The target is a transcriptional regulator of the ArsR family, from Bacteria, and the binder is a minibinder of 65 residues.

Target sequence: MEFDSAISAFSALSQETRLQALRLLVKKGPGGLSAGALAEALGVSAPTMSFHLKELANAGLVLSRKTGRSVIYAADYAGVRALVDFLLADCCQGDPRLCGPYVIKEKQETAV
Starting binder sequence: SEEDEEMLKFLITLTYLRLIEQGRYKNFKEAKDFIKDFAKNTKNKRYKSIAKFALKTLDKLEKKQ

Structure prediction before any mutation:
């Protein structure tokens, strides 16, 4: 995953409605949820939910599929994996004194 | 898969921490409850360590209110 794409993906997730939508999709699992079901559960309008789902899809964090007349959204685990791998590397290497020392410090303290 | 679910929950954990640190989310209880459950149940030691660090950070931020 390219650096600019990773920053855009994490930024797309860093919004309350989009975070809560992703939480519901985790809870539902691979079966997913329609935009209407997400909108109802989160108390937002259908157009607002559709906008947020497009933002997440453009960021590679959700996928859609047709099931009859419905469009079902689920987490894009390939995109999630790419972002998580980047964030773990960036967290440990991009600012190694803040992120890396905490993780390294626990290993060093255990390994002494 | 179980691994895929853990990766997604980890991403949500980091996002809660980021939003609360930025003052863009105020529901500390919801964030801490999610992260505590994740830390308890994850099989990934690195995720667990980072989740516990996130909880300590949220505790400090909540006390500064």
């Amino acid at each position: 995953m390219e650096f600019d794409s990773a920053i855009s993906a994490f930024s797309a997730l860093s919004q309350e409605t989009r975070l809560q939508a992703l939480r519901l999709l985790v809870k539902k699992g691979p079966g997913g949820l329609s935009a209407g079901a997400l909108a109802e559960a989160l108390g937002v309008s259908a157009p607002t939910m559709s906008f947020h789902l497009k933002e997440l899809a453009n960021a590679g964090l959700v996928l859609s599929r047709k099931t009859g007349r419905s469009v079902i959204y689920a987490a894009d685990y390939a995109g999630v994996r790419a972002l998580v791998d980047f964030l773990l590397a960036d967290c440990c290497q991009g600012d190694p004194r803040l992120c890396g020392p905490y993780v390294i410090k626990e290993k060093q303290e255990t390994a002494v | 898969s179980e691994e895929d679910e853990e990766m997604l929950k980890f991403l949500i954990t980091l996002t809660y921490l980021r939003l609360i640190e930025q003052g863009r989310y105020k529901n500390f209880k919801e964030a801490k409850d999610f992260i505590k459950d994740f830390a308890k149940n994850t099989k990934n030691k690195r995720y667990k360590s980072i989740a516990k660090f996130a909880l300590k950070t949220l505790d400090k931020l909540e006390k500064k209110q």

Every structure and every effect on binding described here was computed with a structure prediction model, not measured, and may not reflect real binding.

Round 1 took the starting binder as the working design and tested L19F + R24V. L19, near the end of the binder's first helix, lay against the target's S14, Q15 and L19. R24, in the loop that follows, used its side chain to hydrogen-bond to the backbone of the target's S14. The pair was predicted to bind more weakly, so the working design stayed as it was. The model could not place the variant with confidence, so its new contacts cannot be read. One likely factor is that valine has no polar group with which to replace arginine's hydrogen bond.

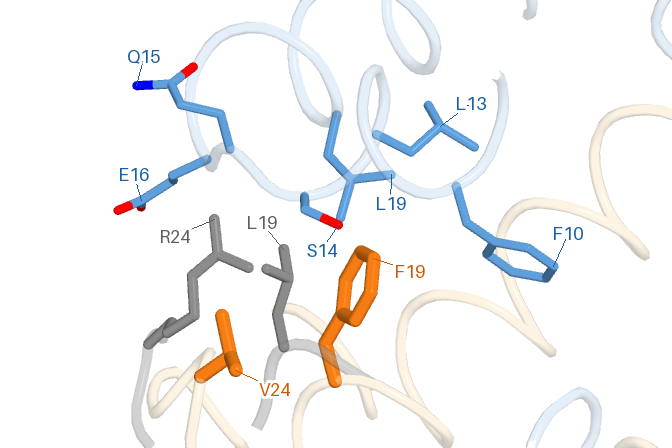
L19F + R24V near the target's F10, L13, S14, Q15, E16 and L19, with the old side chains in gray, the new ones in orange and the target's residues in blue. Here and below, any dashes link polar atoms that lie close in one sampled model; the text goes by what most predictions agree on, which may be fewer bonds.

Round 2 tried F34L. F34 sits in the binder's second helix, where its ring rested on the target's R23. The variant was a poorer predicted binder and was dropped. Its pose was again uncertain, but leucine is not aromatic, and a flat ring is often a good partner for arginine's charged group. That may be what was missed.

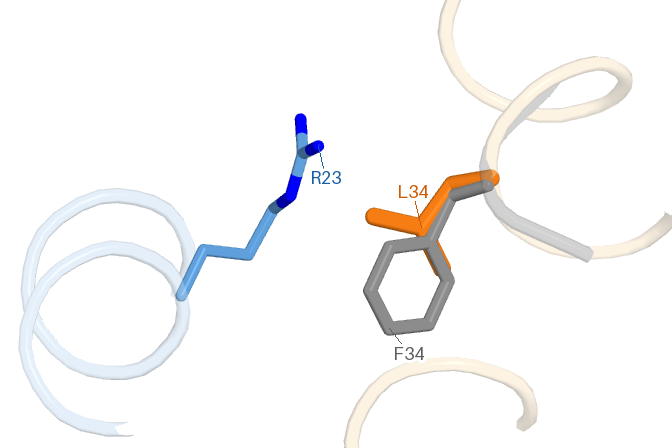
F34L beside the target's R23, with the variant laid onto the earlier design's pose.

Round 3 combined M7Y + L11W, both in the first helix. M7 lay along the target's R81, while L11 filled a greasy patch made by the target's F10, L13 and L83. The modelled interaction became much weaker, and the working design was kept. No reliable pose came back to show why. Both replacements are bulky aromatics, so crowding is a reasonable guess, though the pair cannot say which one did the harm.

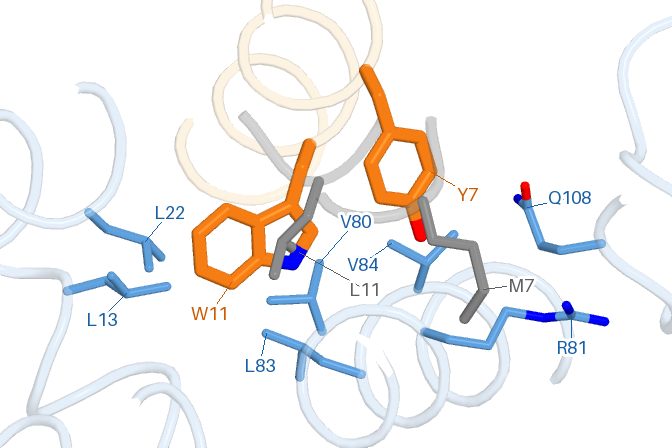
M7Y + L11W near the target's L13, L22, V80, R81, L83, V84 and Q108.

Round 4 paired I12M + Y16R, one turn apart on the first helix. I12 was buried among the target's L19, L22, R23 and V26. Y16 leaned on the target's L19 and R23 and also hydrogen-bonded to R23. This pair was predicted to be strongly deleterious and went no further. The variant's placement was not trustworthy, but R16 would bring a positive charge to the neighborhood of the target's R23, also positive, and repulsion may have contributed.

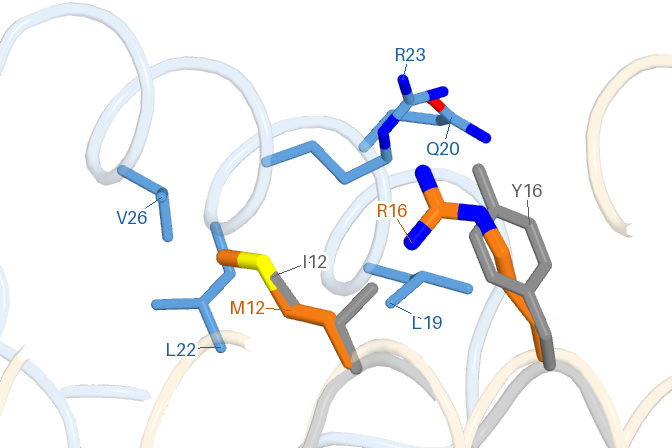
I12M + Y16R near the target's L19, Q20, L22, R23 and V26, with the variant laid onto the earlier design's pose.

Round 5 joined R18H + S49R. R18, late in the first helix, contacted the target's F10 and S14; S49, in the third helix, had no lasting contact with the target. The result was predicted to bind more tightly, and it became the new working design. H18 kept its contact with F10, R49 reached the target's P96, and the binder's I12 let go of V26. Histidine's aromatic ring may suit F10 better than arginine's long charged chain, but the two replacements were never separated, so neither can claim the gain.

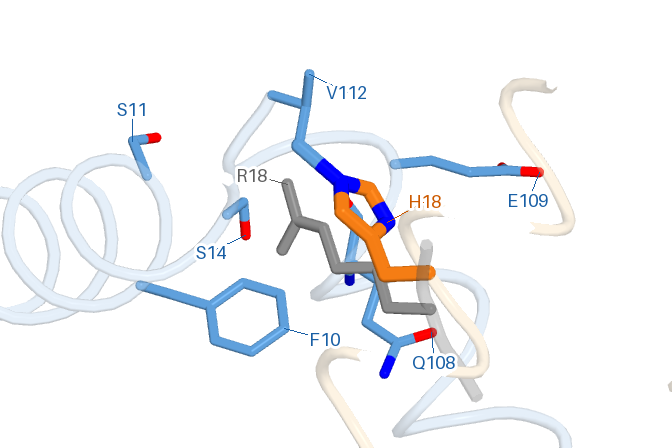
R18H near the target's F10, S11, S14, Q108, E109 and V112.

Round 6 tested F53W, toward the end of the third helix, where F53 made no steady contact with the target. The replacement was predicted to be neutral, and the working design did not change. W53 settled against the target's R97, yet this extra contact brought no visible benefit. Perhaps a contact at this edge of the interface counts for little.

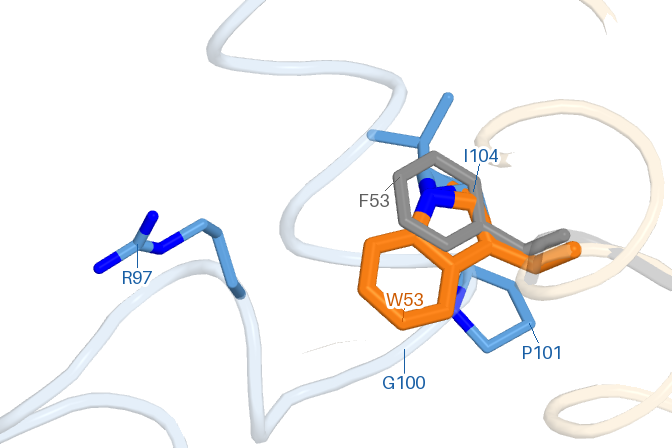
F53W near the target's R97, G100, P101 and I104.

Round 7 made L8V + F10I in the first helix. L8 sat in a pocket lined by the target's L22, V26, Y77 and V80; F10 covered the target's V84 and L88. The modelled interaction grew much stronger, and both replacements were carried forward. V8 held all four of its partners, while I10 kept V84 but gave up L88. Elsewhere the binder's E5 gained contact with the target's V26, L14 with L87, and Y16 a hydrogen bond to Q20. Both new side chains are smaller but still greasy, which may have let the helix sit closer. The pair shares the credit.

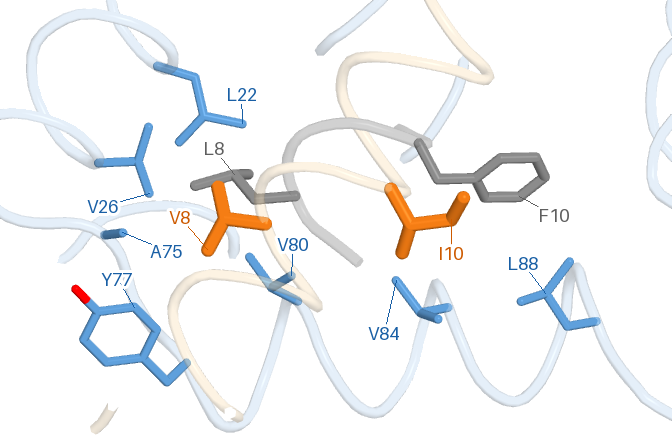
L8V + F10I near the target's L22, V26, A75, Y77, V80, V84 and L88.

Round 8 tried T15I + L19A on the first helix. T15 lay against the target's L13 and L19, and the binder's L19 against the target's S14. The variant was a far poorer predicted binder and was set aside. With no dependable pose, the contacts cannot explain the loss. Alanine is much smaller than leucine and could leave a gap at position 19, but the effect of T15I is tangled up with it.

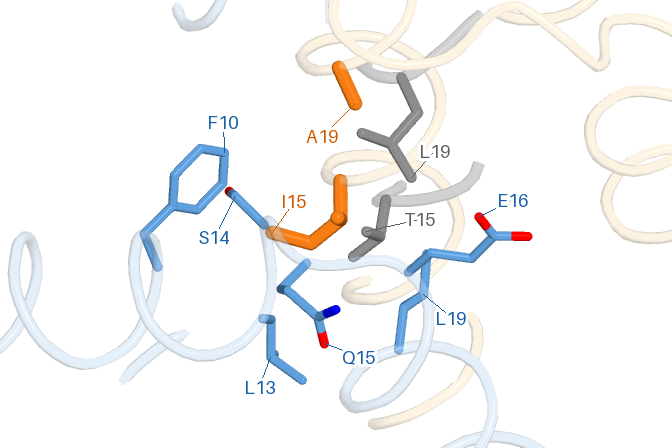
T15I + L19A near the target's F10, L13, S14, Q15, E16 and L19.

Round 9 put polar groups at two greasy positions with L14N + I50E. L14, in the first helix, covered the target's L87 and P96; I50, in the third, covered L88 and P96. The pair was predicted to bind far more weakly, so the working design remained. N14 made only faint contact with F10 and P101, and E50 only grazed P101. The binder's F53 picked up P101, while its Y47 lost L88. Polar and charged side chains generally make poor partners for a greasy surface, which fits the loss without dividing the blame.

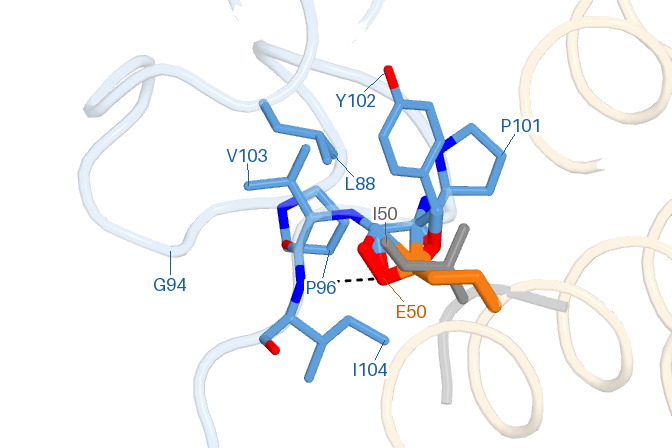
I50E near the target's L88, G94, P96, P101, Y102, V103 and I104.

Round 10 returned to F34L, now in the improved working design, where F34 still rested on the target's R23. Once more the variant was predicted to bind more weakly, and it was rejected. L34 did keep its contact with R23, but the binder's E5 lost V26, and V8 and I12 both lost L22, with only a new L11 contact to V84 in return. Touching R23 is apparently not enough; the aromatic ring itself may matter.

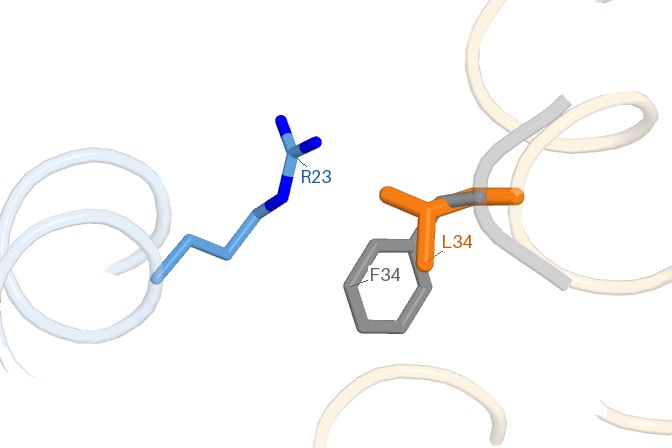
F34L beside the target's R23.

Round 11 tested L14R alone. L14 was in contact with the target's L87 and P96. The modelled interaction became weaker, and the leucine stayed. R14's side chain found a hydrogen bond to the backbone of the target's L98, but contact with L87 and P96 was gone, as was the binder's Y47 contact with L88. One new hydrogen bond probably did not repay the lost greasy contact.

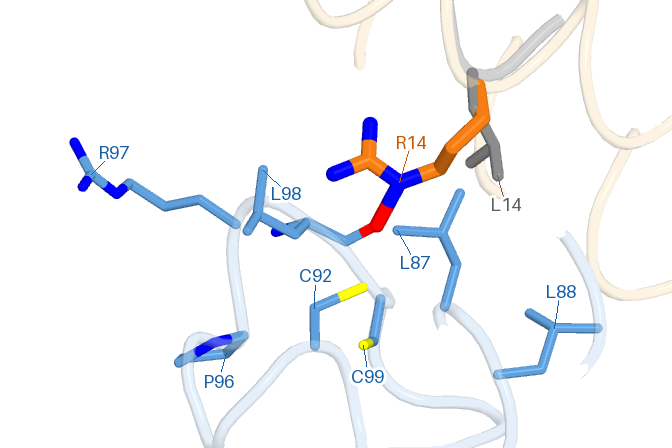
L14R near the target's L87, L88, C92, P96, R97, L98 and C99.

Round 12 was E30D, in the second helix. E30 hydrogen-bonded to the target's Q20 and formed a salt bridge with its R23. The replacement was predicted to be beneficial and joined the working design. D30 made the same hydrogen bond and the same salt bridge, so the list of contacts does not explain the gain. Aspartate carries the same charge on a shorter side chain, and that shorter reach may simply fit better.

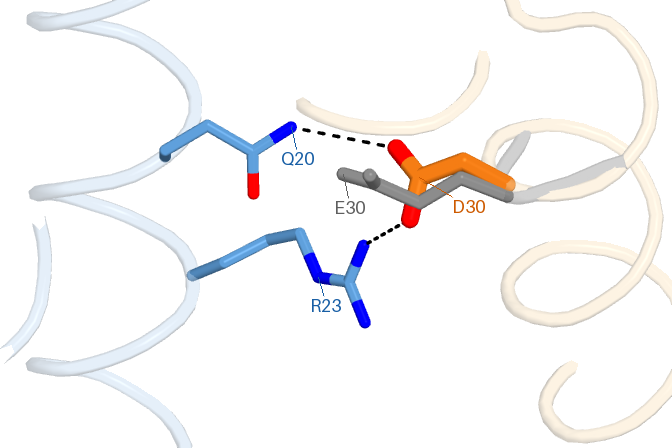
E30D near the target's Q20 and R23.

Round 13 replaced the same ring over R23 with a small polar group, F34N. F34 still lay on the target's R23. The variant was predicted to bind far more weakly and was discarded. N34 scarcely reached R23. Asparagine is both smaller than phenylalanine and without a ring, so it probably gives up most of what this position offers.

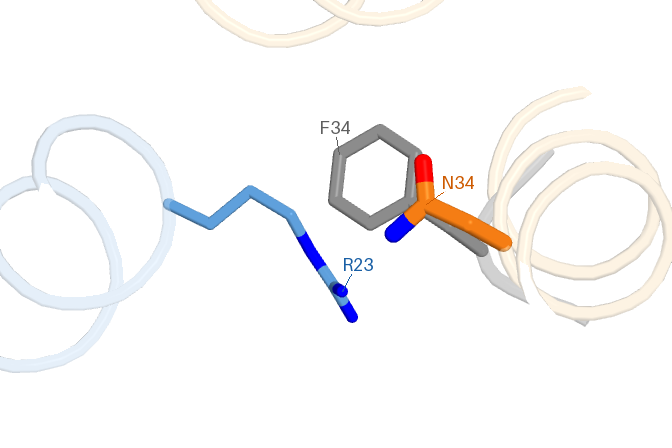
F34N beside the target's R23.

Round 14 joined D4Y + L14K on the first helix. D4, near the start of the binder, touched the target's Y77, and L14 touched L87. The combination was predicted to be strongly deleterious, and the working design was kept. Both new residues held on to their old partners, and the binder's M7 even gained V84, though its I50 lost L88. The contacts therefore explain little. Lysine's charge against greasy L87 is a plausible cost, but D4Y may share the blame.

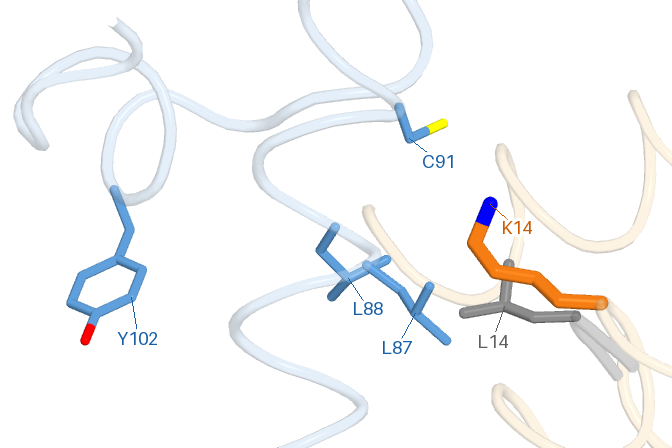
L14K near the target's L87, L88, C91 and Y102.

Round 15 tested V8E in the first helix. V8 was surrounded by the target's L22, V26, Y77 and V80. The modelled interaction became much weaker, and valine was retained. E8 kept V26 and V80 but lost L22 and Y77. Around it, the binder's M7 and L11 gained V84, and I12 exchanged L22 for V26, while E5 lost V26. The likeliest reason is that a negative charge is costly to bury in a greasy pocket.

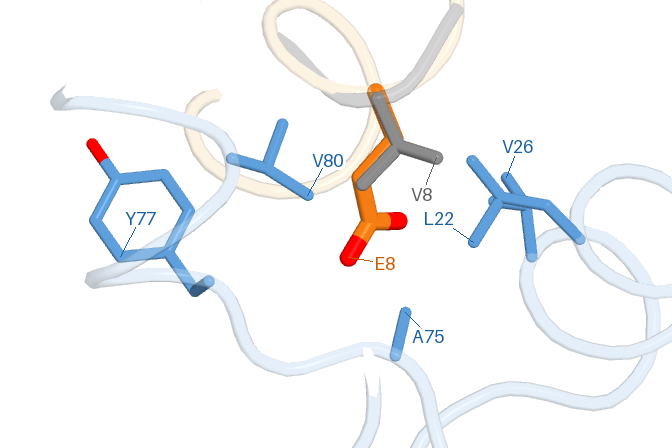
V8E near the target's L22, V26, A75, Y77 and V80.

Round 16 paired E21R + F53W. E21, at the end of the first helix, only brushed the target's Y102; F53 rested on P96. The variant came out level with the working design in predicted binding and was not adopted. R21 brushed Y102 just as lightly, and W53 had no lasting contact. Neither position seems to carry much of the interaction.

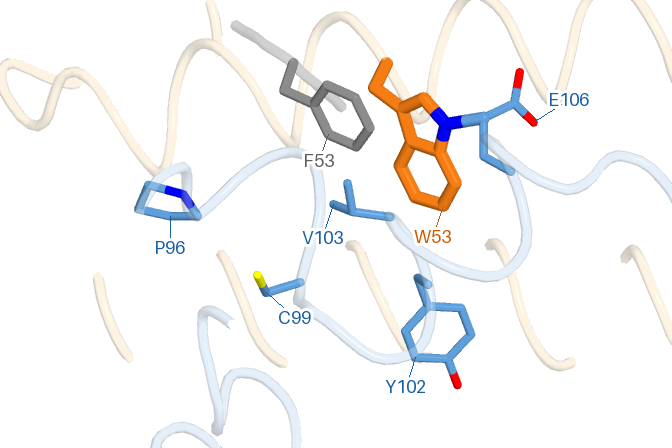
F53W near the target's P96, C99, Y102, V103 and E106.

Round 17 tried D4E + F53W. D4 touched the target's Y77, and F53 touched P96. Predicted binding was essentially unchanged, so the working design stood. E4 kept Y77, W53 lost P96, and the binder's neighboring E3 formed a salt bridge with the target's R81. Since glutamate preserves aspartate's negative charge, little change at position 4 is unsurprising.

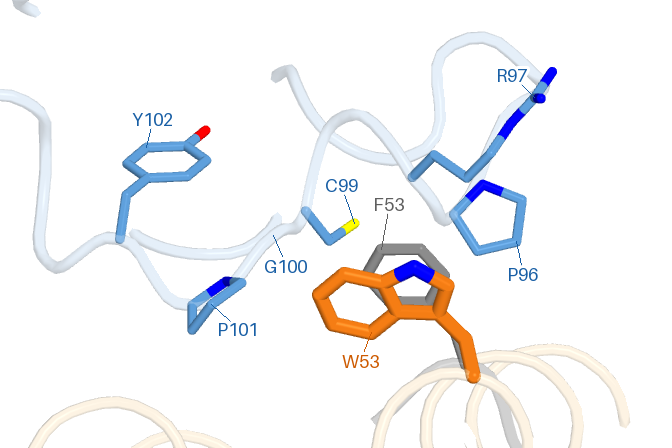
F53W near the target's P96, R97, C99, G100, P101 and Y102.

Round 18 made E21R by itself, with E21 again just grazing the target's Y102. It was predicted to be neutral and was not carried forward. R21 spread light contacts over G100, P101, Y102 and K105, while the binder's F53 lost P96. Such loose contacts probably add little, even with a reversed charge.

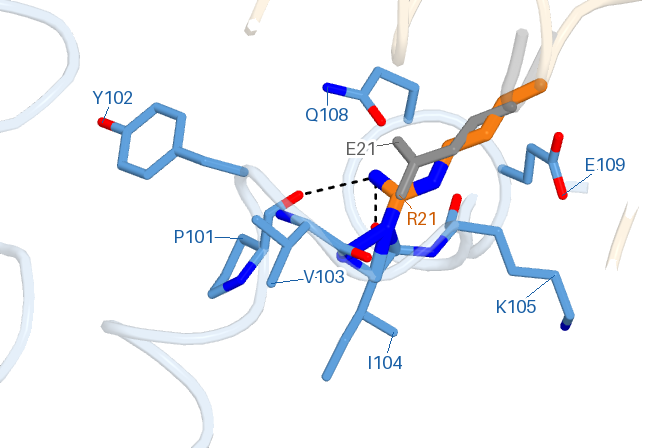
E21R near the target's P101, Y102, V103, I104, K105, Q108 and E109.

Round 19 combined F53W + K63A. F53 lay on the target's P96, and K63, near the binder's end, had no steady contact. The pair made no real difference to predicted binding, and the working design was left alone. W53 moved onto G100 and P101, and A63 still touched nothing for long. One aromatic ring for another appears to be an even trade here.

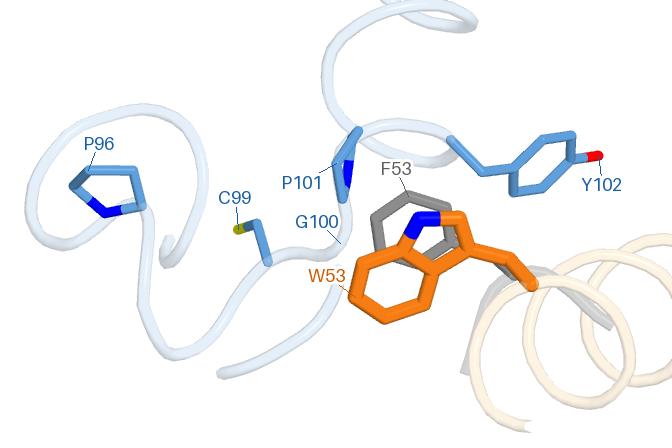
F53W near the target's P96, C99, G100, P101 and Y102.

The best design overall was therefore the one reached in round 12, carrying R18H, S49R, L8V, F10I and E30D. It is predicted to bind far more tightly than the starting binder.

Final binder sequence: SEEDEEMVKILITLTYLHLIEQGRYKNFKDAKDFIKDFAKNTKNKRYKRIAKFALKTLDKLEKKQ

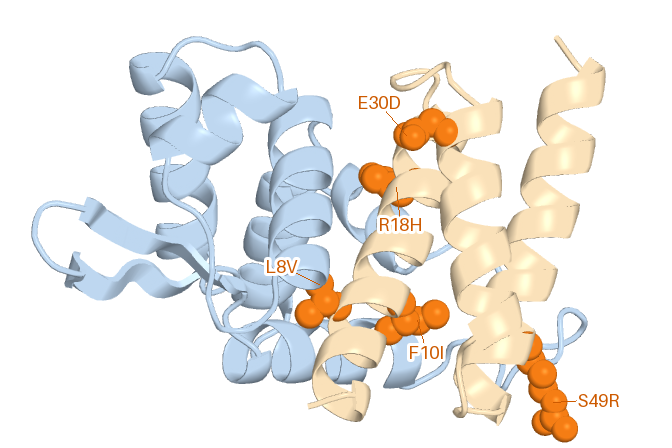
The whole final complex, with the target in pale blue, the binder in pale orange and the side chains that differ from the start as orange spheres.

What this target wants, as far as the predictions go, is a first helix with a compact, greasy face. Position 8 favors valine among the target's L22, V26, Y77 and V80, and tolerates a buried charge badly. Isoleucine at 10 arrived with that valine, so their shares are unknown. Position 14 favors leucine against L87: arginine alone was worse, and asparagine and lysine fared badly in company. The original residues at 7, 11, 12, 15, 16 and 19 look worth keeping, though they were changed only in pairs. Histidine at 18 is favored together with arginine at 49.

The second helix answers the target's R23 with an aromatic ring at 34, where both leucine and asparagine were worse, and with an acid at 30, preferably aspartate. In the third helix, I50 offers a greasy contact to L88, and a charge there is best avoided, although that was tested only alongside a change at 14. Positions 21 and 53 tolerated the replacements tried, which leaves them free to serve other needs. The broad advice the predictions favor is to keep greasy side chains modest in size, place acids and rings near R23, and keep charges out of the greasy center.